The target is a cytoplasmic protein from Taylorella, or possibly one domain of it.

Target sequence: MVIKKSTPLRNIKVGDIICYELDSEGSKYSYGQLIAKTGAGFVFRPFNIIHTEPNDLTVDEILNSSIAGRHFILDVYTALDKKKFHDDGEWRIIGHESDFKLSEQESNLFLFSRKIGNRAEKINILGHSEQCSLEEADNLVAYGPYLGDQAKIWFIDLNQ

Starting minibinder sequence: MKVEDFKTLDEAIAKVNALEASGEWVYVGSYNEETKSASSPDPKAAAAMKAVFEGLDPGDDVVVIALRHYNEETDEIELLFLVAKEDKQ

This is the structural model for those sequences.
Amino acid sequence: MVIKKSTPLRNIKVGDIICYELDSEGSKYSYGQLIAKTGAGFVFRPFNIIHTEPNDLTVDEILNSSIAGRHFILDVYTALDKKKFHDDGEWRIIGHESDFKLSEQESNLFLFSRKIGNRAEKINILGHSEQCSLEEADNLVAYGPYLGDQAKIWFIDLNQ
Amino acid sequence: MKVEDFKTLDEAIAKVNALEASGEWVYVGSYNEETKSASSPDPKAAAAMKAVFEGLDPGDDVVVIALRHYNEETDEIELLFLVAKEDKQ
């Protein structure tokens, strides 16, 4: 196996700006930010950008974009295959917001849920949970890692 | 692939919490026979949970929970399935 220098897991951190390919031909790209780390992975904040030249946008231009749909948890271990996550990969770190800090208000938002049997809980960005109804849980994003291909499908579904 | 059986859902959830607290295991979802659906964004994990459920042929009251462990040294994913019956007494 030819060893290609993938992005080490320890180099991936909250505040990182991620660029990823929307198609297999590398003709369309989108962006998001890692805004928190949970036990299931990083909370990914996708931006409403589709661009053909991945390096043409500055961090400030990306951060000033509107959010594309809903946040989800990105599993950097399995969703960002080591062969696909590097400086020239399908997924790549292109920047970082220094001093990024999630506001207390944002951190307390219950954006996620999980259902185990007939029990459900809602889960905030920091991973704290409260019991909720199954109906409430169905209106929240599922707590758990999203794969890279599923992230692309999720982006398309949320922006239609 | 490893499977652990539990008499109650409470015991299985306690195991999930302990495994998550270790920092080594990640909850990836659960299969709920009552709704006939997986609560997971990972379709491979959802299919695996359903396959475990079907292999057990356990009836309507079974919940299957999946967790994973990523071994950085071997670059391998390990799956653990917790199987529990809901108490209805």

All structures and outcomes here are computed predictions, not verified by measurement.

## Variant 1

Q: Binder Val26 rests against target Ala40 and Pro145, and binder Tyr27 against target Arg114 and Ile116. What does V26D + Y27R do?

A: It is predicted to be very harmful, and no reliable binding pose emerges. Charging two neighbouring packing residues probably disrupts the second strand's fit, though neither substitution is tested alone.

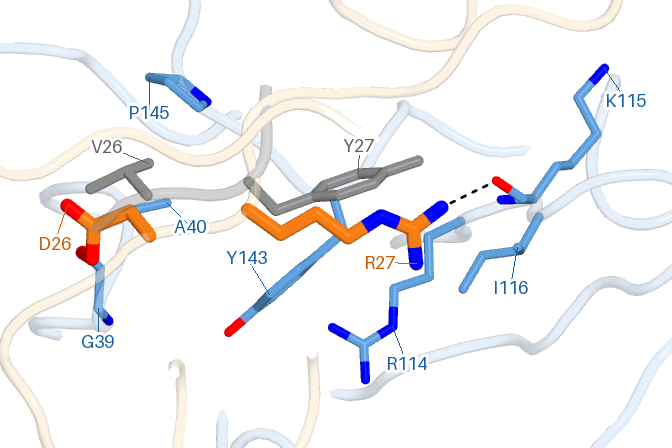
Y27R and V26D near target Ala40, Arg114 and Pro145, with old side chains gray, new ones orange and target residues blue. The close-ups each come from a single predicted structure, whose polar contacts are dashed; the text follows the consensus of the predictions, so the two can differ.

## Variant 2

Q: Binder Glu20 pairs with target Arg114, which binder Tyr27 also touches. Binder Asp42 grazes target Pro145 and Leu147, and binder Tyr70 meets target Tyr77 and Lys82. How does E20L + Y27D + D42I + Y70R fare?

A: It badly underperforms in silico and cannot be placed with confidence. Losing a salt bridge and an aromatic ring around one target arginine is a plausible cause.

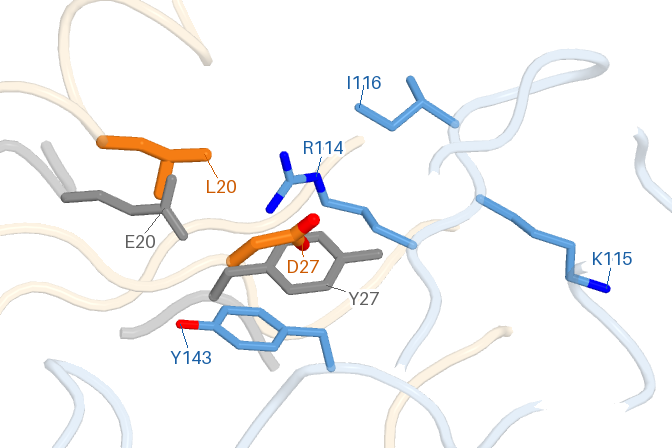
Y27D and E20L beside target Arg114, Ile116 and Tyr143.

## Variant 3

Q: Binder Glu20, on the first helix, forms a salt bridge with target Arg114, while binder Asn32 and Glu86 hydrogen-bond to the target backbone at Gly117 and Asn118, respectively. Binder Glu33 has no lasting contact. What follows from E20L + N32D + E33N + E86A?

A: The set is predicted to be very harmful, leaving no dependable pose. The loss of polar anchors may explain this, although their individual shares are unknown.

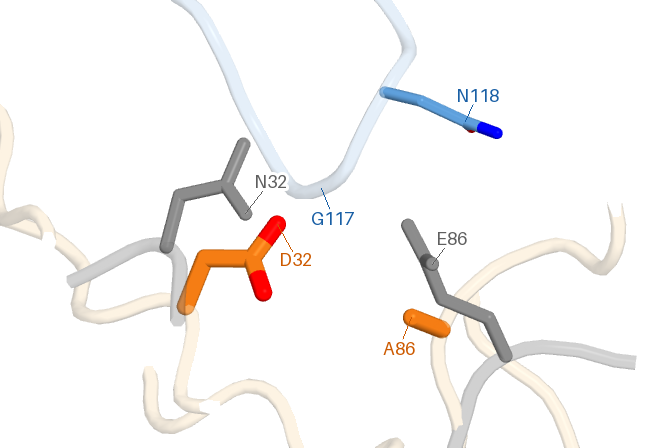
N32D and E86A, overlaid on the earlier design's pose, near target Gly117 and Asn118.

## Variant 4

Q: Binder Leu9, on the first helix, lies against target Ile116 and Arg119, and binder Val26 against target Ala40 and Pro145. What happens with L9M + V26E?

A: It outperforms the start in silico and becomes the baseline. Binder Met9 keeps the same partners. Binder Glu26 still touches target Ala40, adding a salt bridge to Lys37 and both packing and a hydrogen bond with Tyr77. Next door, binder Tyr27 gains a backbone hydrogen bond to target Gly39. Glutamate's reach toward polar partners may be the benefit, but the methionine could also contribute.

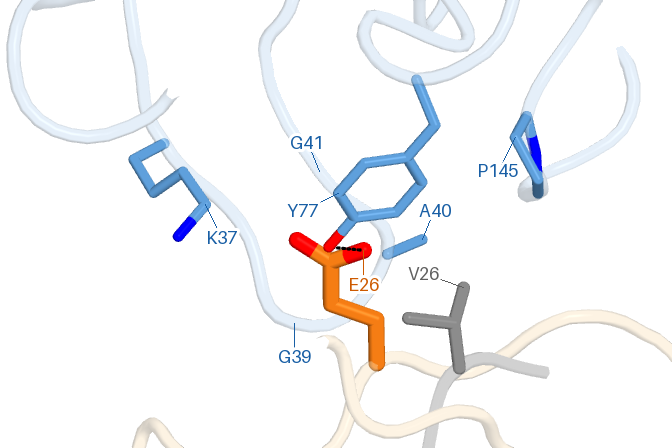
V26E among target Lys37, Ala40 and Tyr77.

## Variant 5

Q: Binder Glu26 contacts target Lys37, Ala40 and Tyr77. Binder Tyr70 and Ile77 also lean on that tyrosine, and binder Glu86 meets target Gly117 and Asn118. What about E26D + Y70R + I77T + E86A?

A: It is predicted to be harmless but brings no gain, so the baseline stays. The shorter binder Asp26 keeps only target Ala40, and binder Ala86 loses contact. Binder Arg70 and Thr77 still touch target Tyr77, though the arginine nears the like-charged target Lys37. New hydrogen bonds elsewhere, to target Gly117 and Thr78, may offset the losses.

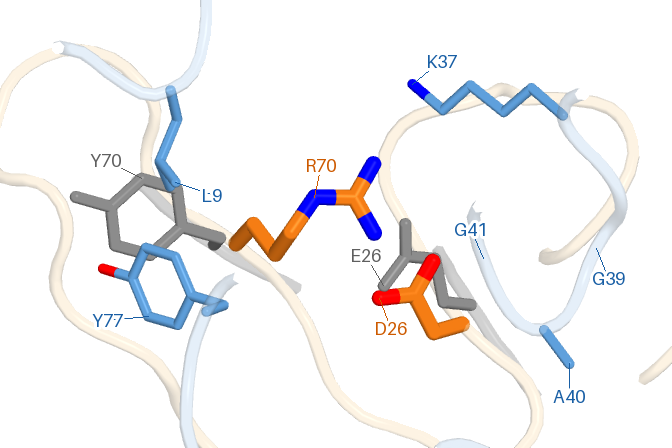
E26D and Y70R near target Lys37, Ala40 and Tyr77.

## Variant 6

Q: Binder Tyr27 nestles against target Ala40, Arg114 and Tyr143, while binder Asp87, in a loop, bonds with target Asn118 and Arg119. How does Y27V + D87Y compare?

A: It underperforms the baseline in silico by a wide margin. Binder Val27 scarcely reaches target Arg114 and Tyr143, and binder Tyr87 finds no stable partner. Valine is probably too small to replace the ring, and the lost salt bridge to target Arg119 may add to the cost.

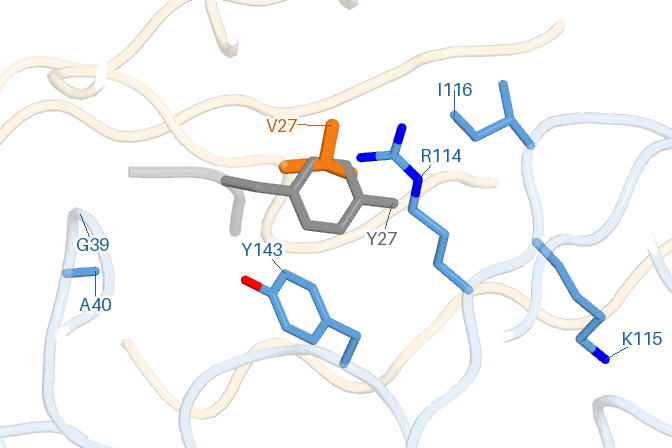
Y27V facing target Ala40, Arg114 and Tyr143.

## Variant 7

Q: Binder Val28 only brushes target Gly144 and Pro145, and binder Asp42 has no consistent contact. What comes of V28R + D42N?

A: The pair is predicted to be neutral and is not kept. Binder Arg28 settles against target Pro145, and binder Asn42 hydrogen-bonds to target Asp75. However, binder Pro41 and Arg68 stop packing against that proline, so gains and losses may cancel.

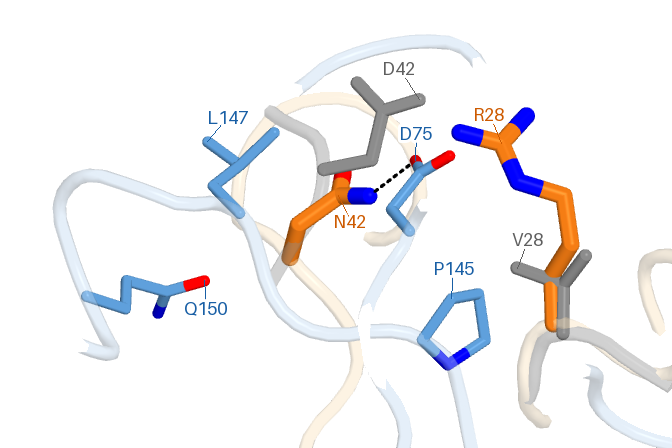
D42N and V28R near target Asp75 and Pro145, with the old binder overlaid on the new pose.

## Variant 8

Q: Binder Met9 covers target Ile116 and Arg119, binder Tyr27 meets target Ala40, Arg114 and Tyr143, and binder Tyr70 touches target Leu9 and Tyr77. Binder Ser39 has no regular partner. What does M9N + Y27D + S39D + Y70F do?

A: It is predicted to be severely harmful, with no credible pose. Small polar side chains at binder positions 9 and 27 probably remove too much packing surface.

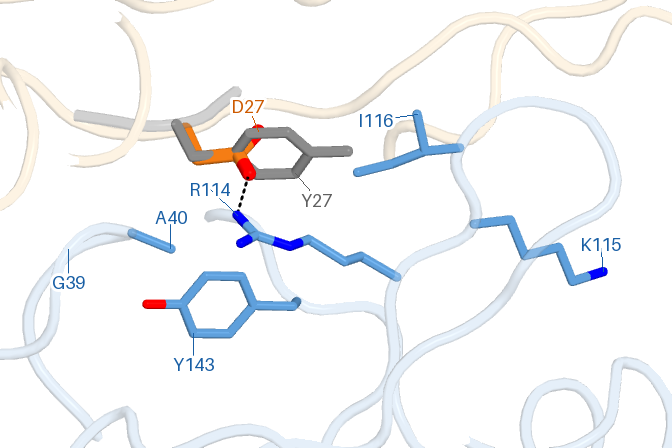
Y27D beside target Ala40, Arg114 and Tyr143.

## Variant 9

Q: Neither binder Glu34, in a loop, nor binder Glu54, on the second helix, steadily touches the target. Does E34R + E54A matter?

A: It performs about the same in silico, and the baseline stands. Binder Arg34 gains a hydrogen bond to target Asn118, while binder Ala54 remains uninvolved. A peripheral hydrogen bond may be worth little because water competes for it.

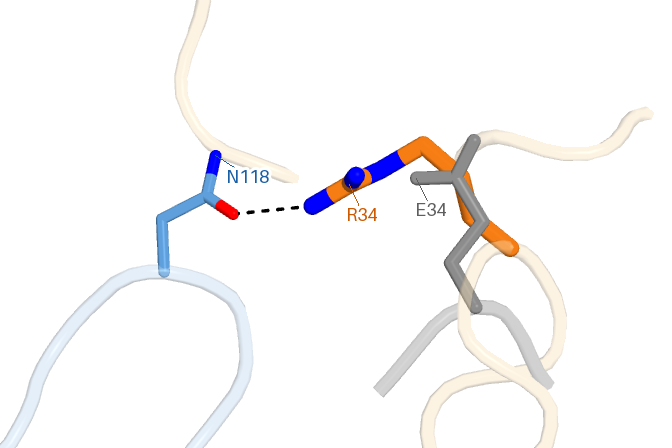
E34R next to target Asn118.

## Variant 10

Q: Binder Asp10, Glu26 and Arg68 form salt bridges with target Arg119, Lys37 and Asp75, respectively, and binder Gln89 touches target Asn118. How does D10N + E26S + R68K + Q89V fare?

A: It underperforms the baseline in silico. Binder Asn10 offers target Arg119 only a hydrogen bond, binder Ser26 retains only target Ala40, and binder Val89 disengages. Binder Lys68 keeps its salt bridge and bonds to target Thr78 but leaves target Tyr77. Reduced charge pairing and less packing around that tyrosine probably add up.

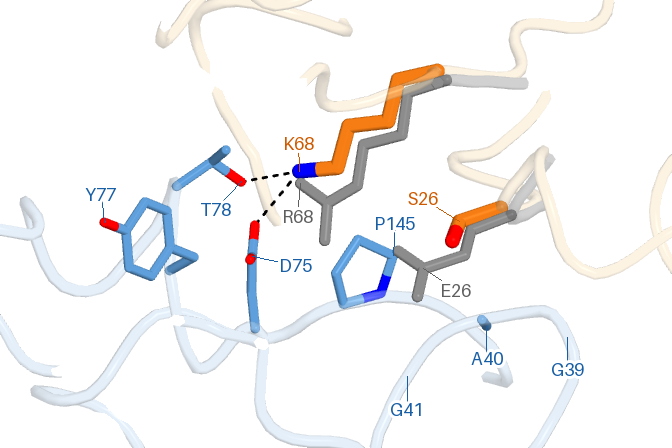
E26S and R68K near target Ala40, Asp75, Tyr77 and Thr78.

## Variant 11

Q: Binder Tyr27 lies across target Ala40, Arg114 and Tyr143, whereas binder Ser39, on the third strand, lacks a stable contact. What is the effect of Y27N + S39V?

A: The pair is predicted to be very harmful. Binder Asn27 hydrogen-bonds to target Arg114, and binder Val39 gains nothing. A polar contact seems a poor replacement for the ring's broad surface.

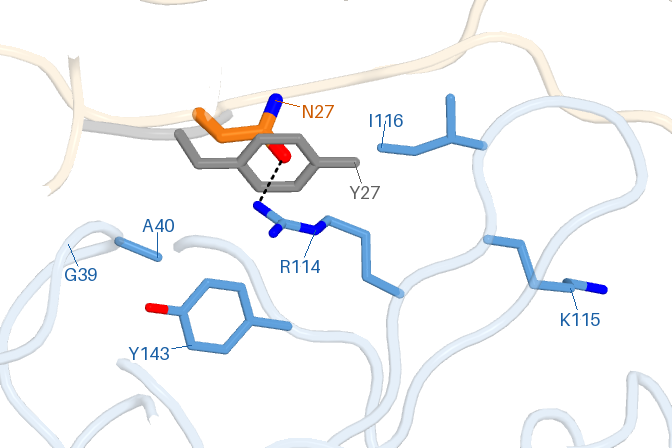
Y27N among target Ala40, Arg114 and Tyr143.

## Variant 12

Q: Binder Glu20 touches target Gly39 and pairs with Arg114. Binder Arg68 pairs with target Asp75 and rests on Tyr77 and Pro145. What happens with E20Y + R68E?

A: It falls far below the baseline in silico, with no trustworthy pose. Neither salt bridge is now possible, and binder Glu68 would probably repel target Asp75.

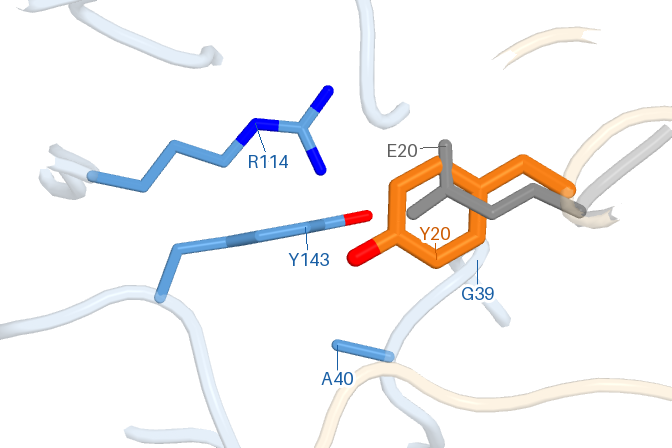
E20Y, overlaid on the earlier design's pose, near target Gly39 and Arg114.

## Variant 13

Q: Binder Val28 skims target Gly144 and Pro145, binder Asn32 skims target Gly117, and binder Ser39 and Asp42 have no lasting contacts. What does V28R + N32D + S39A + D42N bring?

A: It is predicted to be helpful and becomes the baseline. Binder Arg28 packs against target Pro145, and binder Ala39 against target Lys115. Binder Asn42 hydrogen-bonds to target Asp75 and the Pro145 backbone, while binder Asp32 stays marginal. Binder Tyr27 and Ser30 gain contact with target Ile116, although binder Glu26 loses its salt bridge.

Asparagine can donate hydrogen bonds that aspartate cannot. Yet V28R + D42N alone is neutral, so the gain appears to need S39A, N32D or both, perhaps in concert with that pair.

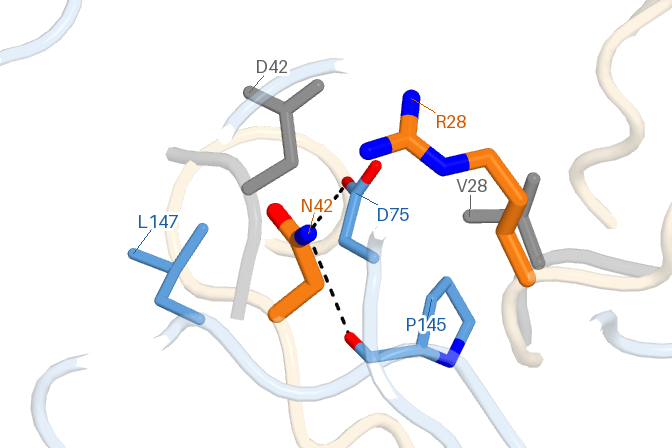
V28R and D42N beside target Asp75, Pro145 and Leu147.

## Variant 14

Q: On the fourth strand, binder Ile65 touches target Ile116, and binder Arg68 engages target Asp75 and Tyr77. How does I65M + R68P do?

A: It is predicted to be highly harmful and yields no reliable pose. Proline removes the charge and lacks the backbone hydrogen used in strand pairing, making it the likelier cause, though the methionine is not tested separately.

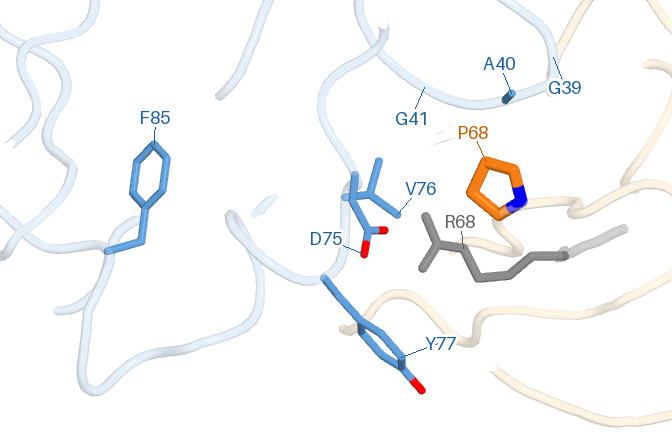
R68P near target Asp75 and Tyr77.

## Variant 15

Q: Binder Glu20 pairs with target Arg114, and binder Glu26 lies on target Ala40, Gly41 and Tyr77. Binder Arg28 and Asn42 meet target Pro145, the asparagine also bonding to target Asp75. What about E20L + E26M + R28M + N42D?

A: It greatly underperforms in silico. Both methionines still pack against the target, but binder Leu20 and Asp42 make only glancing contact. Hydrophobic packing apparently cannot make up for the lost salt bridge and hydrogen bonds.

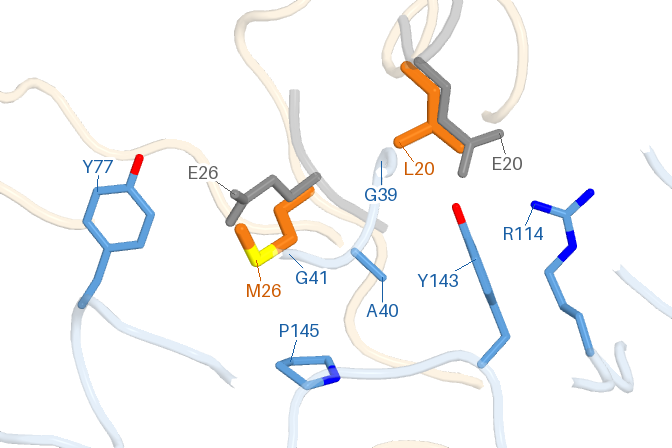
E26M and E20L near target Ala40, Tyr77 and Arg114.

## Variant 16

Q: Binder Met9 sits against target Ile116 and Arg119, and binder Glu26 against target Ala40, Gly41 and Tyr77. What results from M9L + E26M?

A: The pair is predicted to be very harmful. Binder Leu9 keeps the same partners, but binder Met26 holds only target Tyr77, and binder Asn42 loses its hydrogen bonds. This suggests that an acid at position 26 helps seat the binder, although a contribution from position 9 cannot be excluded.

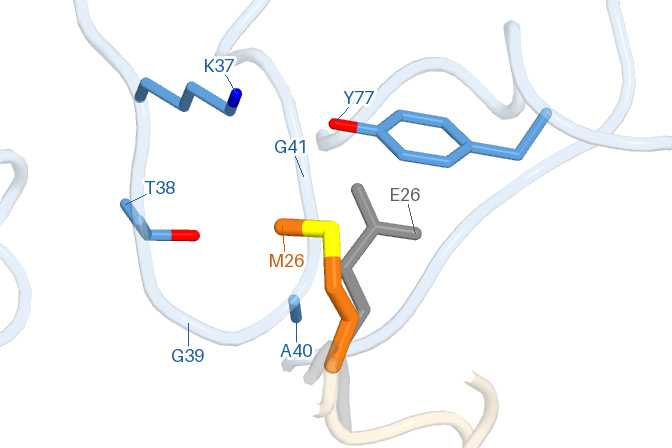
E26M among target Ala40, Gly41 and Tyr77.

## Variant 17

Q: Binder Tyr27 contacts target Gly39, Ala40, Arg114, Ile116 and Tyr143, while binder Tyr70 touches target Leu9, Arg10 and Tyr77. How does Y27R + Y70T compare?

A: It heavily underperforms the baseline in silico and has no convincing pose. Two aromatic surfaces disappear, and a positive charge beside target Arg114 is probably unfavorable.

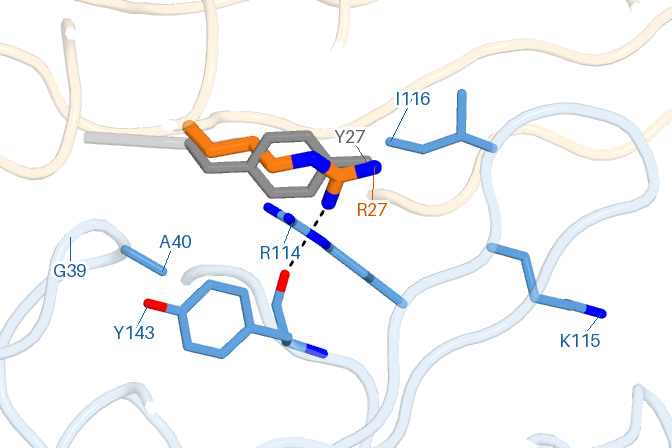
Y27R facing target Arg114, Ile116 and Tyr143.

## What the target wants

The best design in silico is variant 13, which carries L9M + V26E + V28R + N32D + S39A + D42N relative to the start.

Final sequence: MKVEDFKTMDEAIAKVNALEASGEWEYRGSYDEETKSAASPNPKAAAAMKAVFEGLDPGDDVVVIALRHYNEETDEIELLFLVAKEDKQ

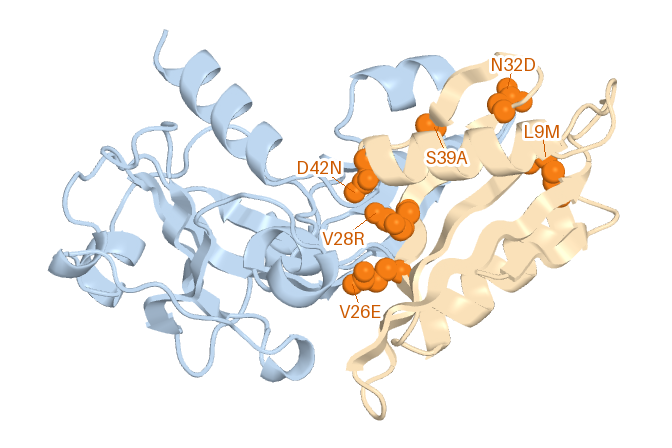
The whole final complex, with the target pale blue, the binder pale orange and side chains that differ from the start as orange spheres.

Because substitutions always come in groups here, preferences at single positions are inferences. The predictions favor a large aromatic side chain at binder position 27, where tyrosine spans target Ala40, Arg114, Ile116 and Tyr143 while its backbone bonds to target Gly39. They also favor complementary charges: binder Glu20 with target Arg114, binder Arg68 with target Asp75 and, less certainly, binder Asp10 and Asp87 with target Arg119.

At binder position 26 they favor glutamate against target Ala40 and Tyr77, even without a salt bridge, with aspartate tolerated in one combination. Binder Met9 and Ile65 give target Ile116 hydrophobic cover. Binder Arg28, Asp32, the small Ala39 and the hydrogen-bond donor Asn42 are favored as a set. Binder positions 34, 54, 70, 77 and 86 appear more permissive.

The predictions argue against small or charged replacements for binder Tyr27, uncharged bulk at position 20, methionine at 26, and an acid or proline at 68. New peripheral contacts alone are not expected to ensure tighter binding.